A binder for this site on an alphaproteobacterial adenosylmethionine decarboxylase has to meet two kinds of chemistry at once. Near the target's N-terminus, phenylalanines and a methionine offer an oily surface. Nearby, a helix and its adjoining loop mix hydrophobic side chains with lysine, arginine, histidine and aspartate. The problem is to cover the greasy parts without leaving a charged group short of water or a partner.

The target sequence: MEEVSFMSFTAAKFLGRHVLAEFWGCQGVDNPERVERALVMAAEAAGATVLQTNLHHFGEGMGVTGVIMLAESHLSIHSWPEIEYAAIDVFVCGRADPHLAITSLKKSFEPTDTKIIEHLRGEREYA

The starting design, a helical minibinder of 91 residues: SLNEIMDRLIQETKDLIDLLEELVALANKTESIEELEEYLKKIEEAMDQLARIAEEAAKVDESIFYFTARPYEMAEEAYEFFSKKLEELKQ

The predicted pose of the binder on its target:
Amino acid sequence: MEEVSFMSFTAAKFLGRHVLAEFWGCQGVDNPERVERALVMAAEAAGATVLQTNLHHFGEGMGVTGVIMLAESHLSIHSWPEIEYAAIDVFVCGRADPHLAITSLKKSFEPTDTKIIEHLRGEREYA
Amino acid sequence: SLNEIMDRLIQETKDLIDLLEELVALANKTESIEELEEYLKKIEEAMDQLARIAEEAAKVDESIFYFTARPYEMAEEAYEFFSKKLEELKQ
């Protein structure tokens, strides 16, 4: 008998959820320590496990680019503080929820406007 | 505050997901018509609560809206699945 659980009730079959987010009017995206803490908090809010962080700061008042390696896949950011913009990727599988990561990042960076697109990855119909 | 509203909506959604996980497990285990009817009613009530949370979230935070929408859709599928089980038991 196939095991039935609440998590088995999904309209589509896929391996992962990949959210691309635009953050406009954001704050604190020039501070590499603040960015790193925000990304780790976002990963934890999503229910993901952080394996490694790798960030680069381009200079005082300049942007931060970074990738957070997760057991569930990855997070990434590239910020342009000079225009108060950050480009964010959240790719997670399993029980992790990428929208909880985005909500956490909204608290951290306080954007005034956002755009979010979700892509289902590994989605395929089989004959 | 805005953060407090967002935290409340997230926590309420998580609590409903936990409840739905329990209800589905109970609904899957039972062979009792009366118990299954009760679980279906509770699943439907949880769906109504998720819909209210989603409505509030739409005014506050798009990401919380998406977070709530997924368990609502899953609960609809579960409700349909166990409604079929209920009809089979009544025959």

Every structure and outcome here is a model's prediction, and none has been checked by experiment. Each mutant carries one or two replacements in the binder and is compared with the reference, the best design up to that point.

## S63D and P71I

Both positions lie in the binder's third helix. Ser63 rests on the target's His99 and Ile102 and hydrogen-bonds to Lys106, while Pro71 touches the target's Phe6. Judged against the starting design, the pair confers improved predicted binding and becomes the reference.

Asp63 keeps the packing, adds a hydrogen bond to His99 and forms a salt bridge with Lys106. Ile71 still meets Phe6, and unlike proline it has a backbone NH to support the helix. Either could explain the gain.

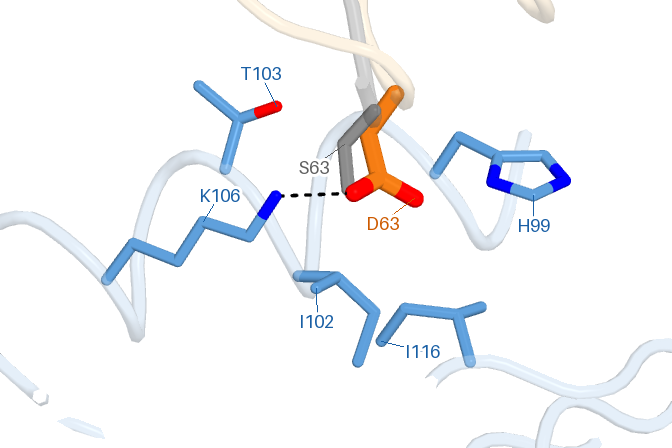
S63D beside the target's His99, Ile102 and Lys106, with the old side chain gray, the new one orange and target residues blue. The close-ups each come from a single predicted structure, whose polar contacts are dashed; the text goes by what most predictions agree on, which may be fewer bonds.

## N28M and M74I

Asn28, in the first helix, touches the target's Val4, and Met74, in the third, lies against its Phe6, Met7 and Phe9. With N28M and M74I, the binder appears to bind more tightly in the model, so both are carried forward.

The new side chains keep the same partners. Around them, binder Ile71 reaches Met7, while Ile17 and Val24 lose some contact. Methionine plausibly suits a valine neighbor better than a polar amide does, but the two effects can't be separated.

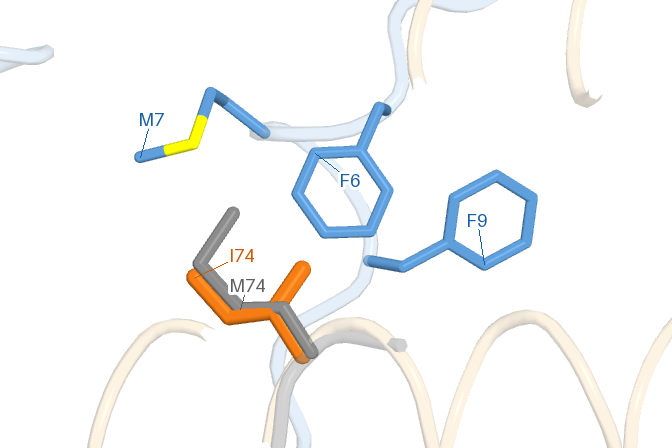
M74I with the target's Phe6, Met7 and Phe9.

## I17R

The binder's Ile17, in the first helix, now only grazes the target's Phe6 and Met7. I17R seems to enhance predicted affinity, and it joins the reference.

Arginine's long aliphatic stem lies against both residues. Its charge ends up near the target's Arg95, normally a liability, but binder Asp18 gains a salt bridge to that same arginine. The added packing and ion pair probably outweigh the repulsion and the loss of a hydrogen bond from binder Glu21 to the Phe6 backbone.

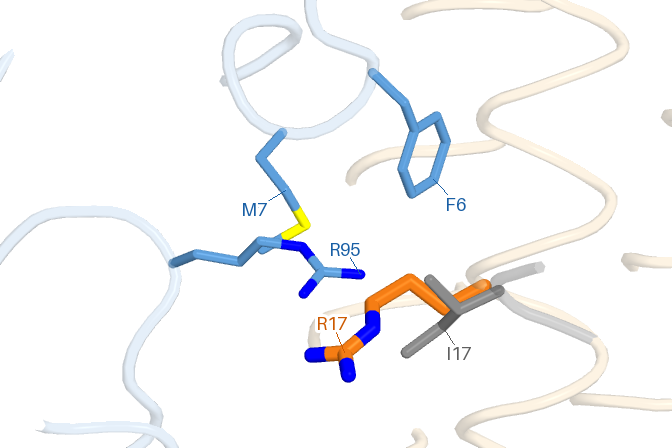
I17R with the target's Phe6, Met7 and Arg95.

## E21I

One turn along, the binder's Glu21 leans on the target's Phe6 and forms a salt bridge with Arg95. Honestly, the E21I mutant looks like a step backward in the prediction, and the reference stands.

Isoleucine keeps Phe6 and adds contact with the target's Glu2 and Glu3, but it cannot pair with Arg95. The extra packing apparently doesn't repay the lost charge.

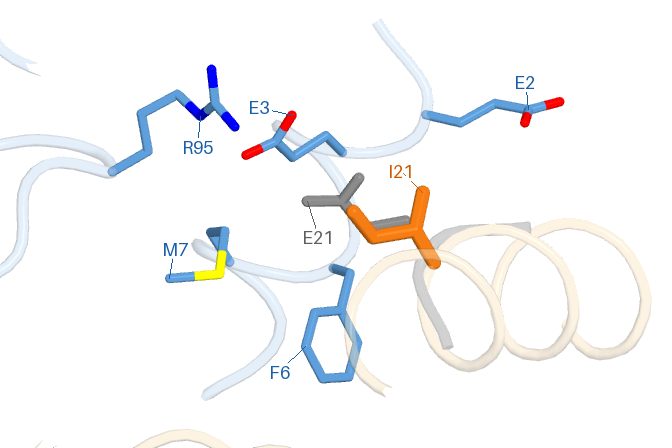
E21I among the target's Glu2, Glu3, Phe6 and Arg95.

## E21K and D63Q

These replacements alter two binder acids: Glu21, paired with the target's Arg95, and Asp63, paired with its Lys106. Judged against the reference, they confer greatly diminished predicted binding and are dropped.

The model can't place this mutant reliably, so there are no new contacts to read. Lys21 would face a like charge and Gln63 cannot form a salt bridge, but the blame can't be divided.

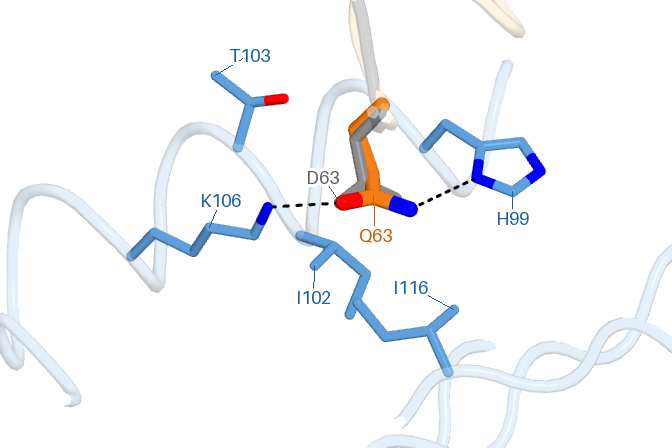
D63Q with the target's His99, Ile102 and Lys106.

## A75Y and A78I

In the binder's third helix, Ala75 touches the target's Phe6 and Ala78 its Phe9. With A75Y and A78I, the binder is predicted to bind far less tightly, and neither is kept.

The larger side chains reach the same rings, but the first helix gives up contacts: Arg17 with the target's Met7, Leu20 with Phe6 and Val24 with Phe9. Added bulk at one or both positions likely crowds the space these target residues occupy.

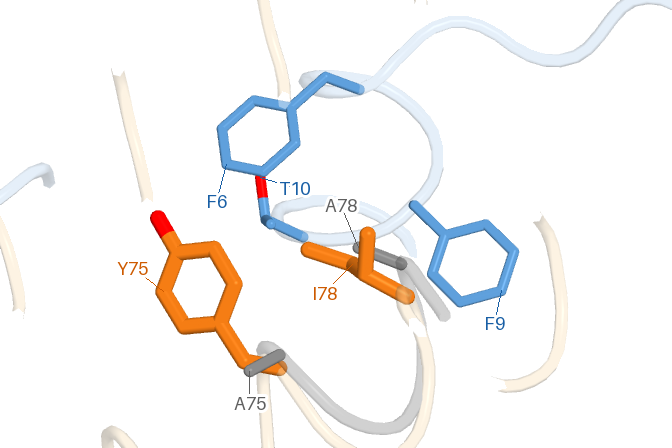
A75Y and A78I with the target's Phe6, Phe9 and Thr10.

## E21Q

Glutamine has nearly the shape of binder Glu21, which touches the target's Phe6 and pairs with Arg95, but it is neutral. E21Q seems to diminish computed affinity, so glutamate stays.

Gln21 still lies on Phe6, yet its salt bridge is gone, and so is the one from binder Asp18. With shape almost unchanged, the negative charge is the likely missing ingredient.

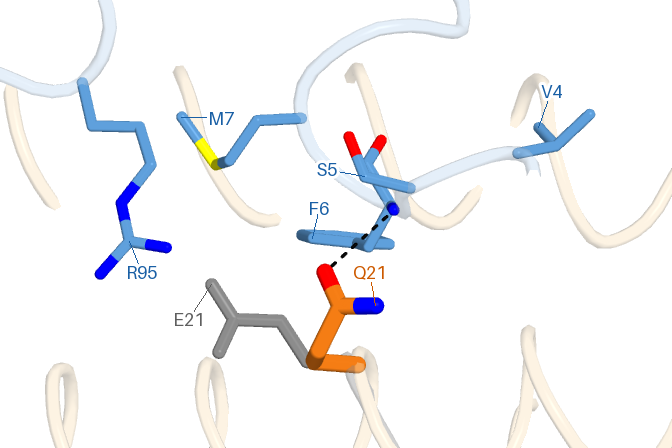
E21Q with the target's Phe6, Met7 and Arg95.

## D63N and I74M

Binder Asp63 engages the target's His99, Ile102 and Lys106, and Ile74 covers its Phe6, Met7, Phe9 and Thr10. Honestly, the modelled D63N/I74M mutant looks like a wash, which leaves the reference in place.

Asn63 hydrogen-bonds to both His99 and Lys106, and Met74, the starting residue, keeps all but Thr10. Unless the replacements offset each other, a neutral hydrogen-bonding group is enough at 63 and isoleucine is nothing special at 74.

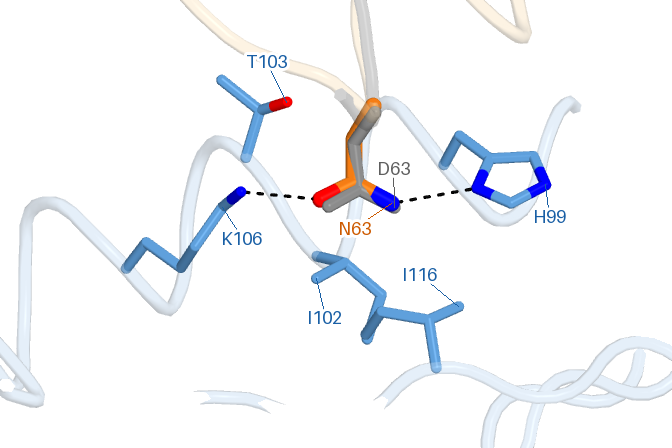
D63N with the target's His99, Ile102 and Lys106.

## I71R

The binder's Ile71 nestles against the target's Phe6 and Met7. Relative to the reference, I71R confers much weaker predicted binding and is discarded.

Arg71 leaves both partners and forms a salt bridge with the target's Asp97, which also brings it near the target's own Arg17. Binder Ile74 loses Phe9 as well. An ion pair beside a like charge seems poor compensation for uncovering hydrophobic surface.

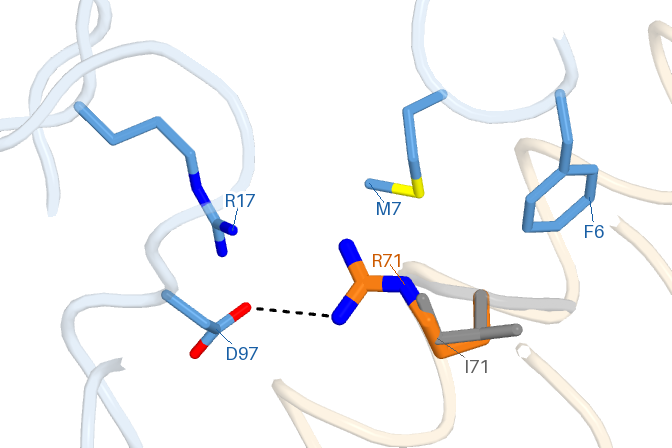
I71R with the target's Phe6, Met7, Arg17 and Asp97.

## I10R

Ile10, in the binder's first helix, sits against Leu100 on the target's helix. With I10R, the binder is expected to bind much less tightly, so isoleucine remains.

No trustworthy arrangement of the complex emerges. Presumably a long, charged side chain fits badly against the leucine, especially with the target's Lys107 nearby.

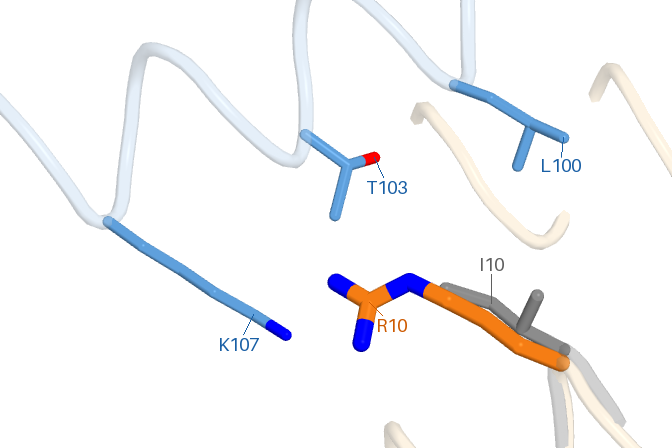
I10R laid onto the reference's pose, with the target's Leu100, Thr103 and Lys107.

## F67I

The ring of Phe67, in the binder's third helix, spans the target's Asp97 and Leu100. F67I seems to cut predicted affinity sharply and is not adopted.

Ile67 keeps Leu100 and picks up His99 in place of Asp97. Farther off, binder Asp18 loses its salt bridge to Arg95, and Asp61 its hydrogen bond to the target's Thr103. A smaller, branched side chain may let the binder settle differently, disturbing these polar contacts.

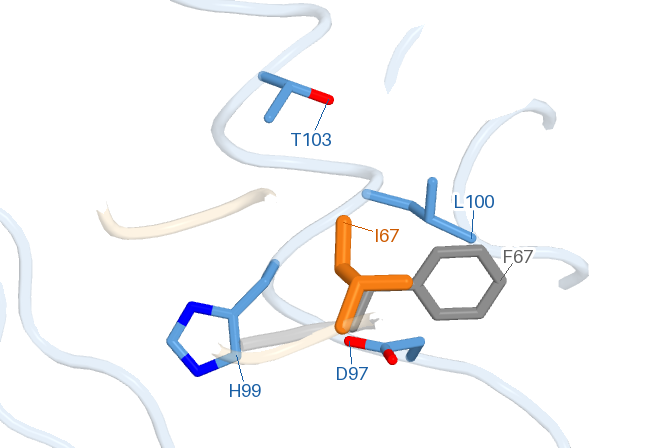
F67I with the target's Asp97, His99, Leu100 and Thr103.

## L20E and F67L

Binder Leu20 contacts the target's Phe6 from the first helix, while Phe67 covers its Asp97 and Leu100. Frankly, the L20E/F67L mutant looks like a big step backward computationally, and it is set aside.

The model finds no dependable way to dock it. A carboxylate against Phe6 would be costly to strip of water, and leucine lacks the broad face of the ring it replaces. Either might be responsible.

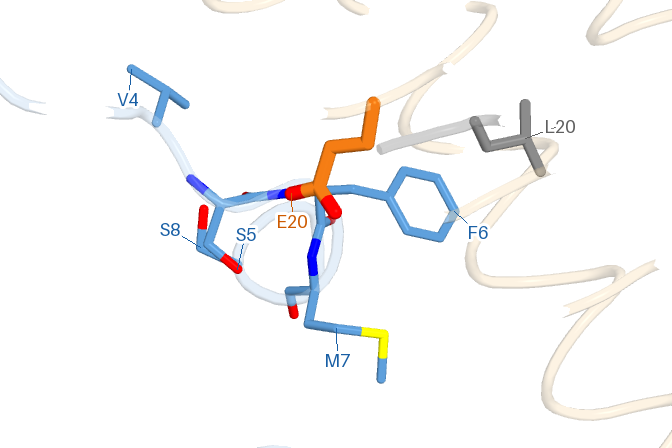
L20E laid onto the reference's pose, with the target's Val4, Phe6 and Met7.

## E21L

Leucine offers an oily, helix-friendly alternative to binder Glu21, the partner of the target's Phe6 and Arg95. Judged against the reference, E21L confers greatly reduced predicted binding, and glutamate is retained.

Leu21 holds on to Phe6, but Arg95 loses its salt bridges from both position 21 and Asp18. Binder Arg17 and Ile71 also slip off the target's Met7. These wider losses may be why leucine fares worse than isoleucine.

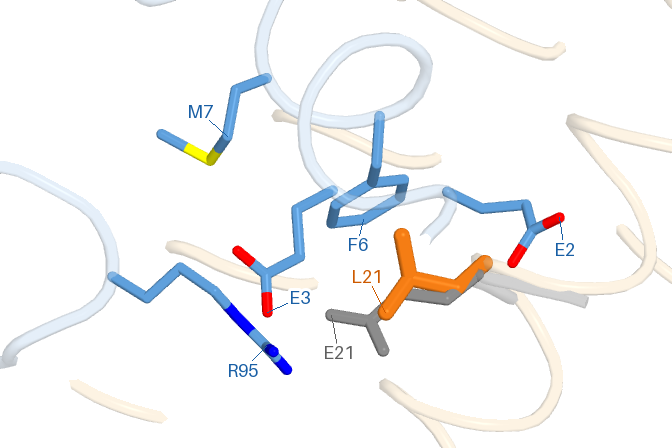
E21L with the target's Phe6, Met7 and Arg95.

## F67V and E77D

Both replacements shorten side chains in the binder's third helix: Phe67, on the target's Asp97 and Leu100, and Glu77, on its Phe9 and Ala11. With this pair, the binder appears far less tightly bound in the model, so the reference is unchanged.

Val67 touches Asp97, His99 and Leu100, while Asp77 keeps only Phe9. Binder Asp18 parts from Arg95, and Asp61 and Ile64 from Thr103. The resemblance to F67I points to the missing ring, though E77D may contribute.

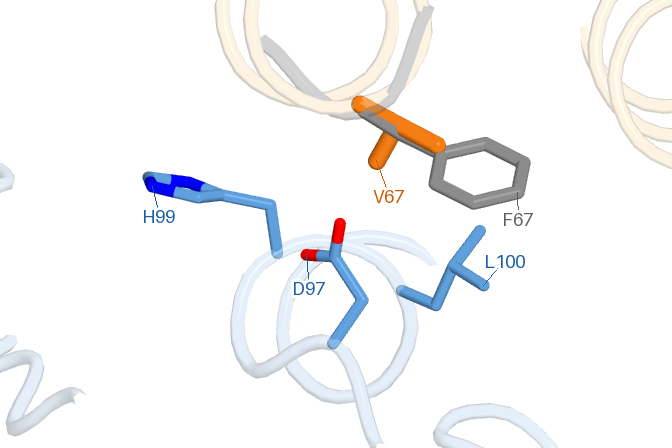
F67V with the target's Asp97, His99 and Leu100.

## D7Q and I10N

Early in the binder's first helix, Asp7 forms a salt bridge with the target's Lys107, and Ile10 meets its Leu100. Together, D7Q and I10N seem to diminish predicted affinity severely, and both are dropped.

The predicted placement is too uncertain to interpret. One replacement removes a charge and the other puts a polar amide opposite leucine, so both attachments to the target's helix probably suffer.

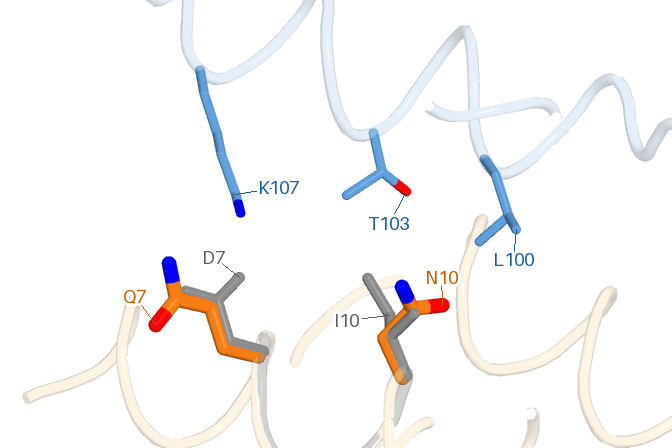
D7Q and I10N laid onto the reference's pose, with the target's Leu100, Thr103 and Lys107.

## Y66K and I74E

Binder Tyr66 leans on the target's His99, and Ile74 lies across its Phe6, Met7, Phe9 and Thr10. Honestly, the Y66K/I74E mutant looks like a draw in predicted binding, so it doesn't displace the reference.

Lys66 still touches His99, and Glu74 keeps Phe6 and Met7. Some packing is lost, but binder Met28 reaches Phe9, and Glu77 gains Met7 and a salt bridge to the target's Lys13. That reshuffling may compensate, although the contacts don't fully explain why a charge is tolerated at 74.

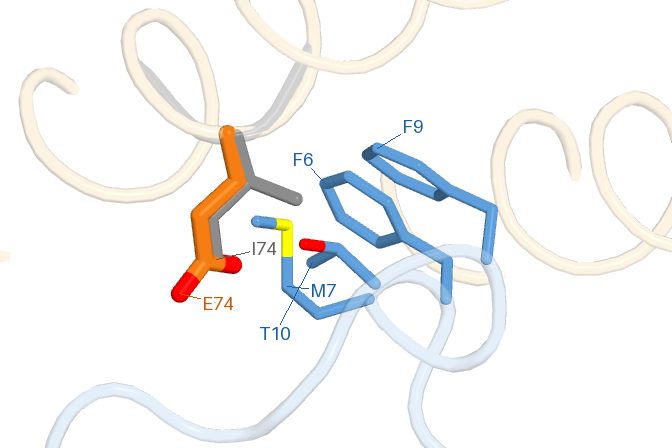
I74E with the target's Phe6, Met7, Phe9 and Thr10.

## E21M and F82L

Binder Glu21 links the target's Phe6 and Arg95, and Phe82, in the third helix, touches its Phe9. Judged against the reference, E21M with F82L confers diminished predicted binding and is not carried forward.

Met21 lies against both of glutamate's partners but offers no charge, and Leu82 makes no consistent contact with the target. The result fits the other replacements at 21, though losing the ring at 82 could also matter.

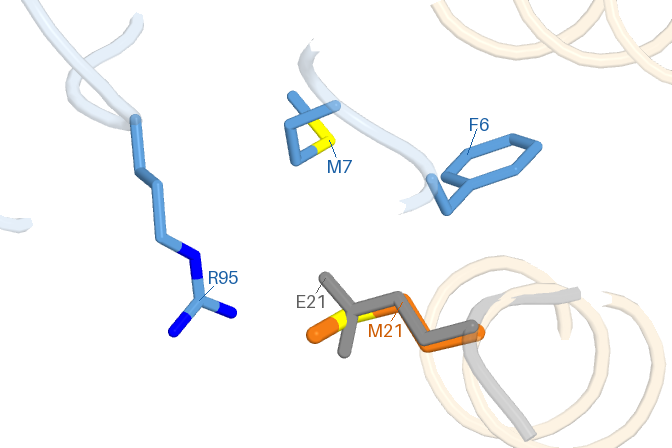
E21M with the target's Phe6, Met7 and Arg95.

## I10Y and F81N

These positions sit at opposite ends of the interface, binder Ile10 on the target's Leu100 and Phe81 on its Phe9. With I10Y and F81N, the binder is predicted to bind far less tightly, and the reference holds.

The model gives no credible complex. Tyrosine may be too bulky at 10, and asparagine would remove an aromatic partner from Phe9, but neither is tested alone.

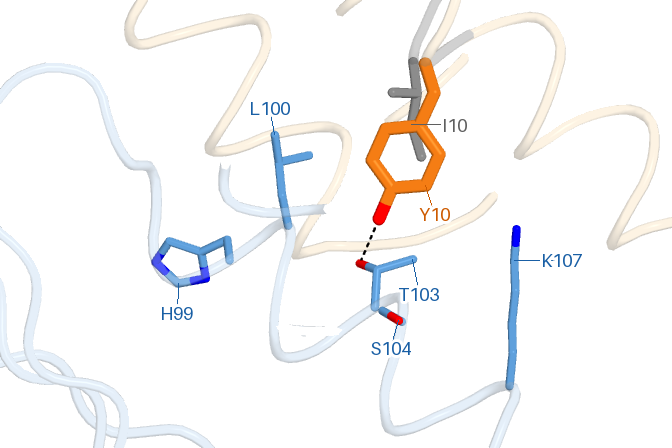
I10Y with the target's Leu100, Thr103 and Lys107.

## What the target wants

The best design overall is the reference reached with I17R, which also carries N28M, S63D, P71I and M74I. It is predicted to bind far better than the starting design, with a confidently modelled interface.

Its sequence: SLNEIMDRLIQETKDLRDLLEELVALAMKTESIEELEEYLKKIEEAMDQLARIAEEAAKVDEDIFYFTARIYEIAEEAYEFFSKKLEELKQ

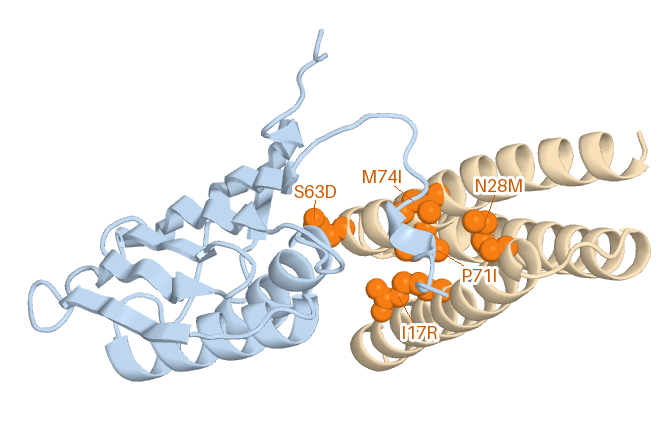
The final complex, with the target pale blue, the binder pale orange and the side chains that differ from the start as orange spheres.

The predictions favor a largely hydrophobic cradle for the target's Val4, Phe6, Met7 and Phe9. The binder supplies it through Leu20, Val24, Met28, Ile71, Phe81 and Phe82, helped by the long stem of Arg17, with small alanines at 75 and 78 leaving room. Around the target's Leu100, the predictions favor a compact hydrophobe at binder position 10 and phenylalanine at 67.

Among polar contacts, the clearest preference is glutamate at 21, which joins binder Asp18 in pairing with the target's Arg95. Position 63 appears to want a short hydrogen-bonding side chain, aspartate or asparagine, facing the target's His99 and Lys106. Binder Asp7 pairs with the target's Lys107, though its value is never isolated. Positions 66 and 74 look more forgiving.

Single replacements in the model argue against arginine at 10 or 71, a smaller branched side chain at 67, and removing the charge at 21. Paired replacements suggest, less firmly, avoiding an acid at 20, extra bulk at 75 and 78, and a polar residue at 81.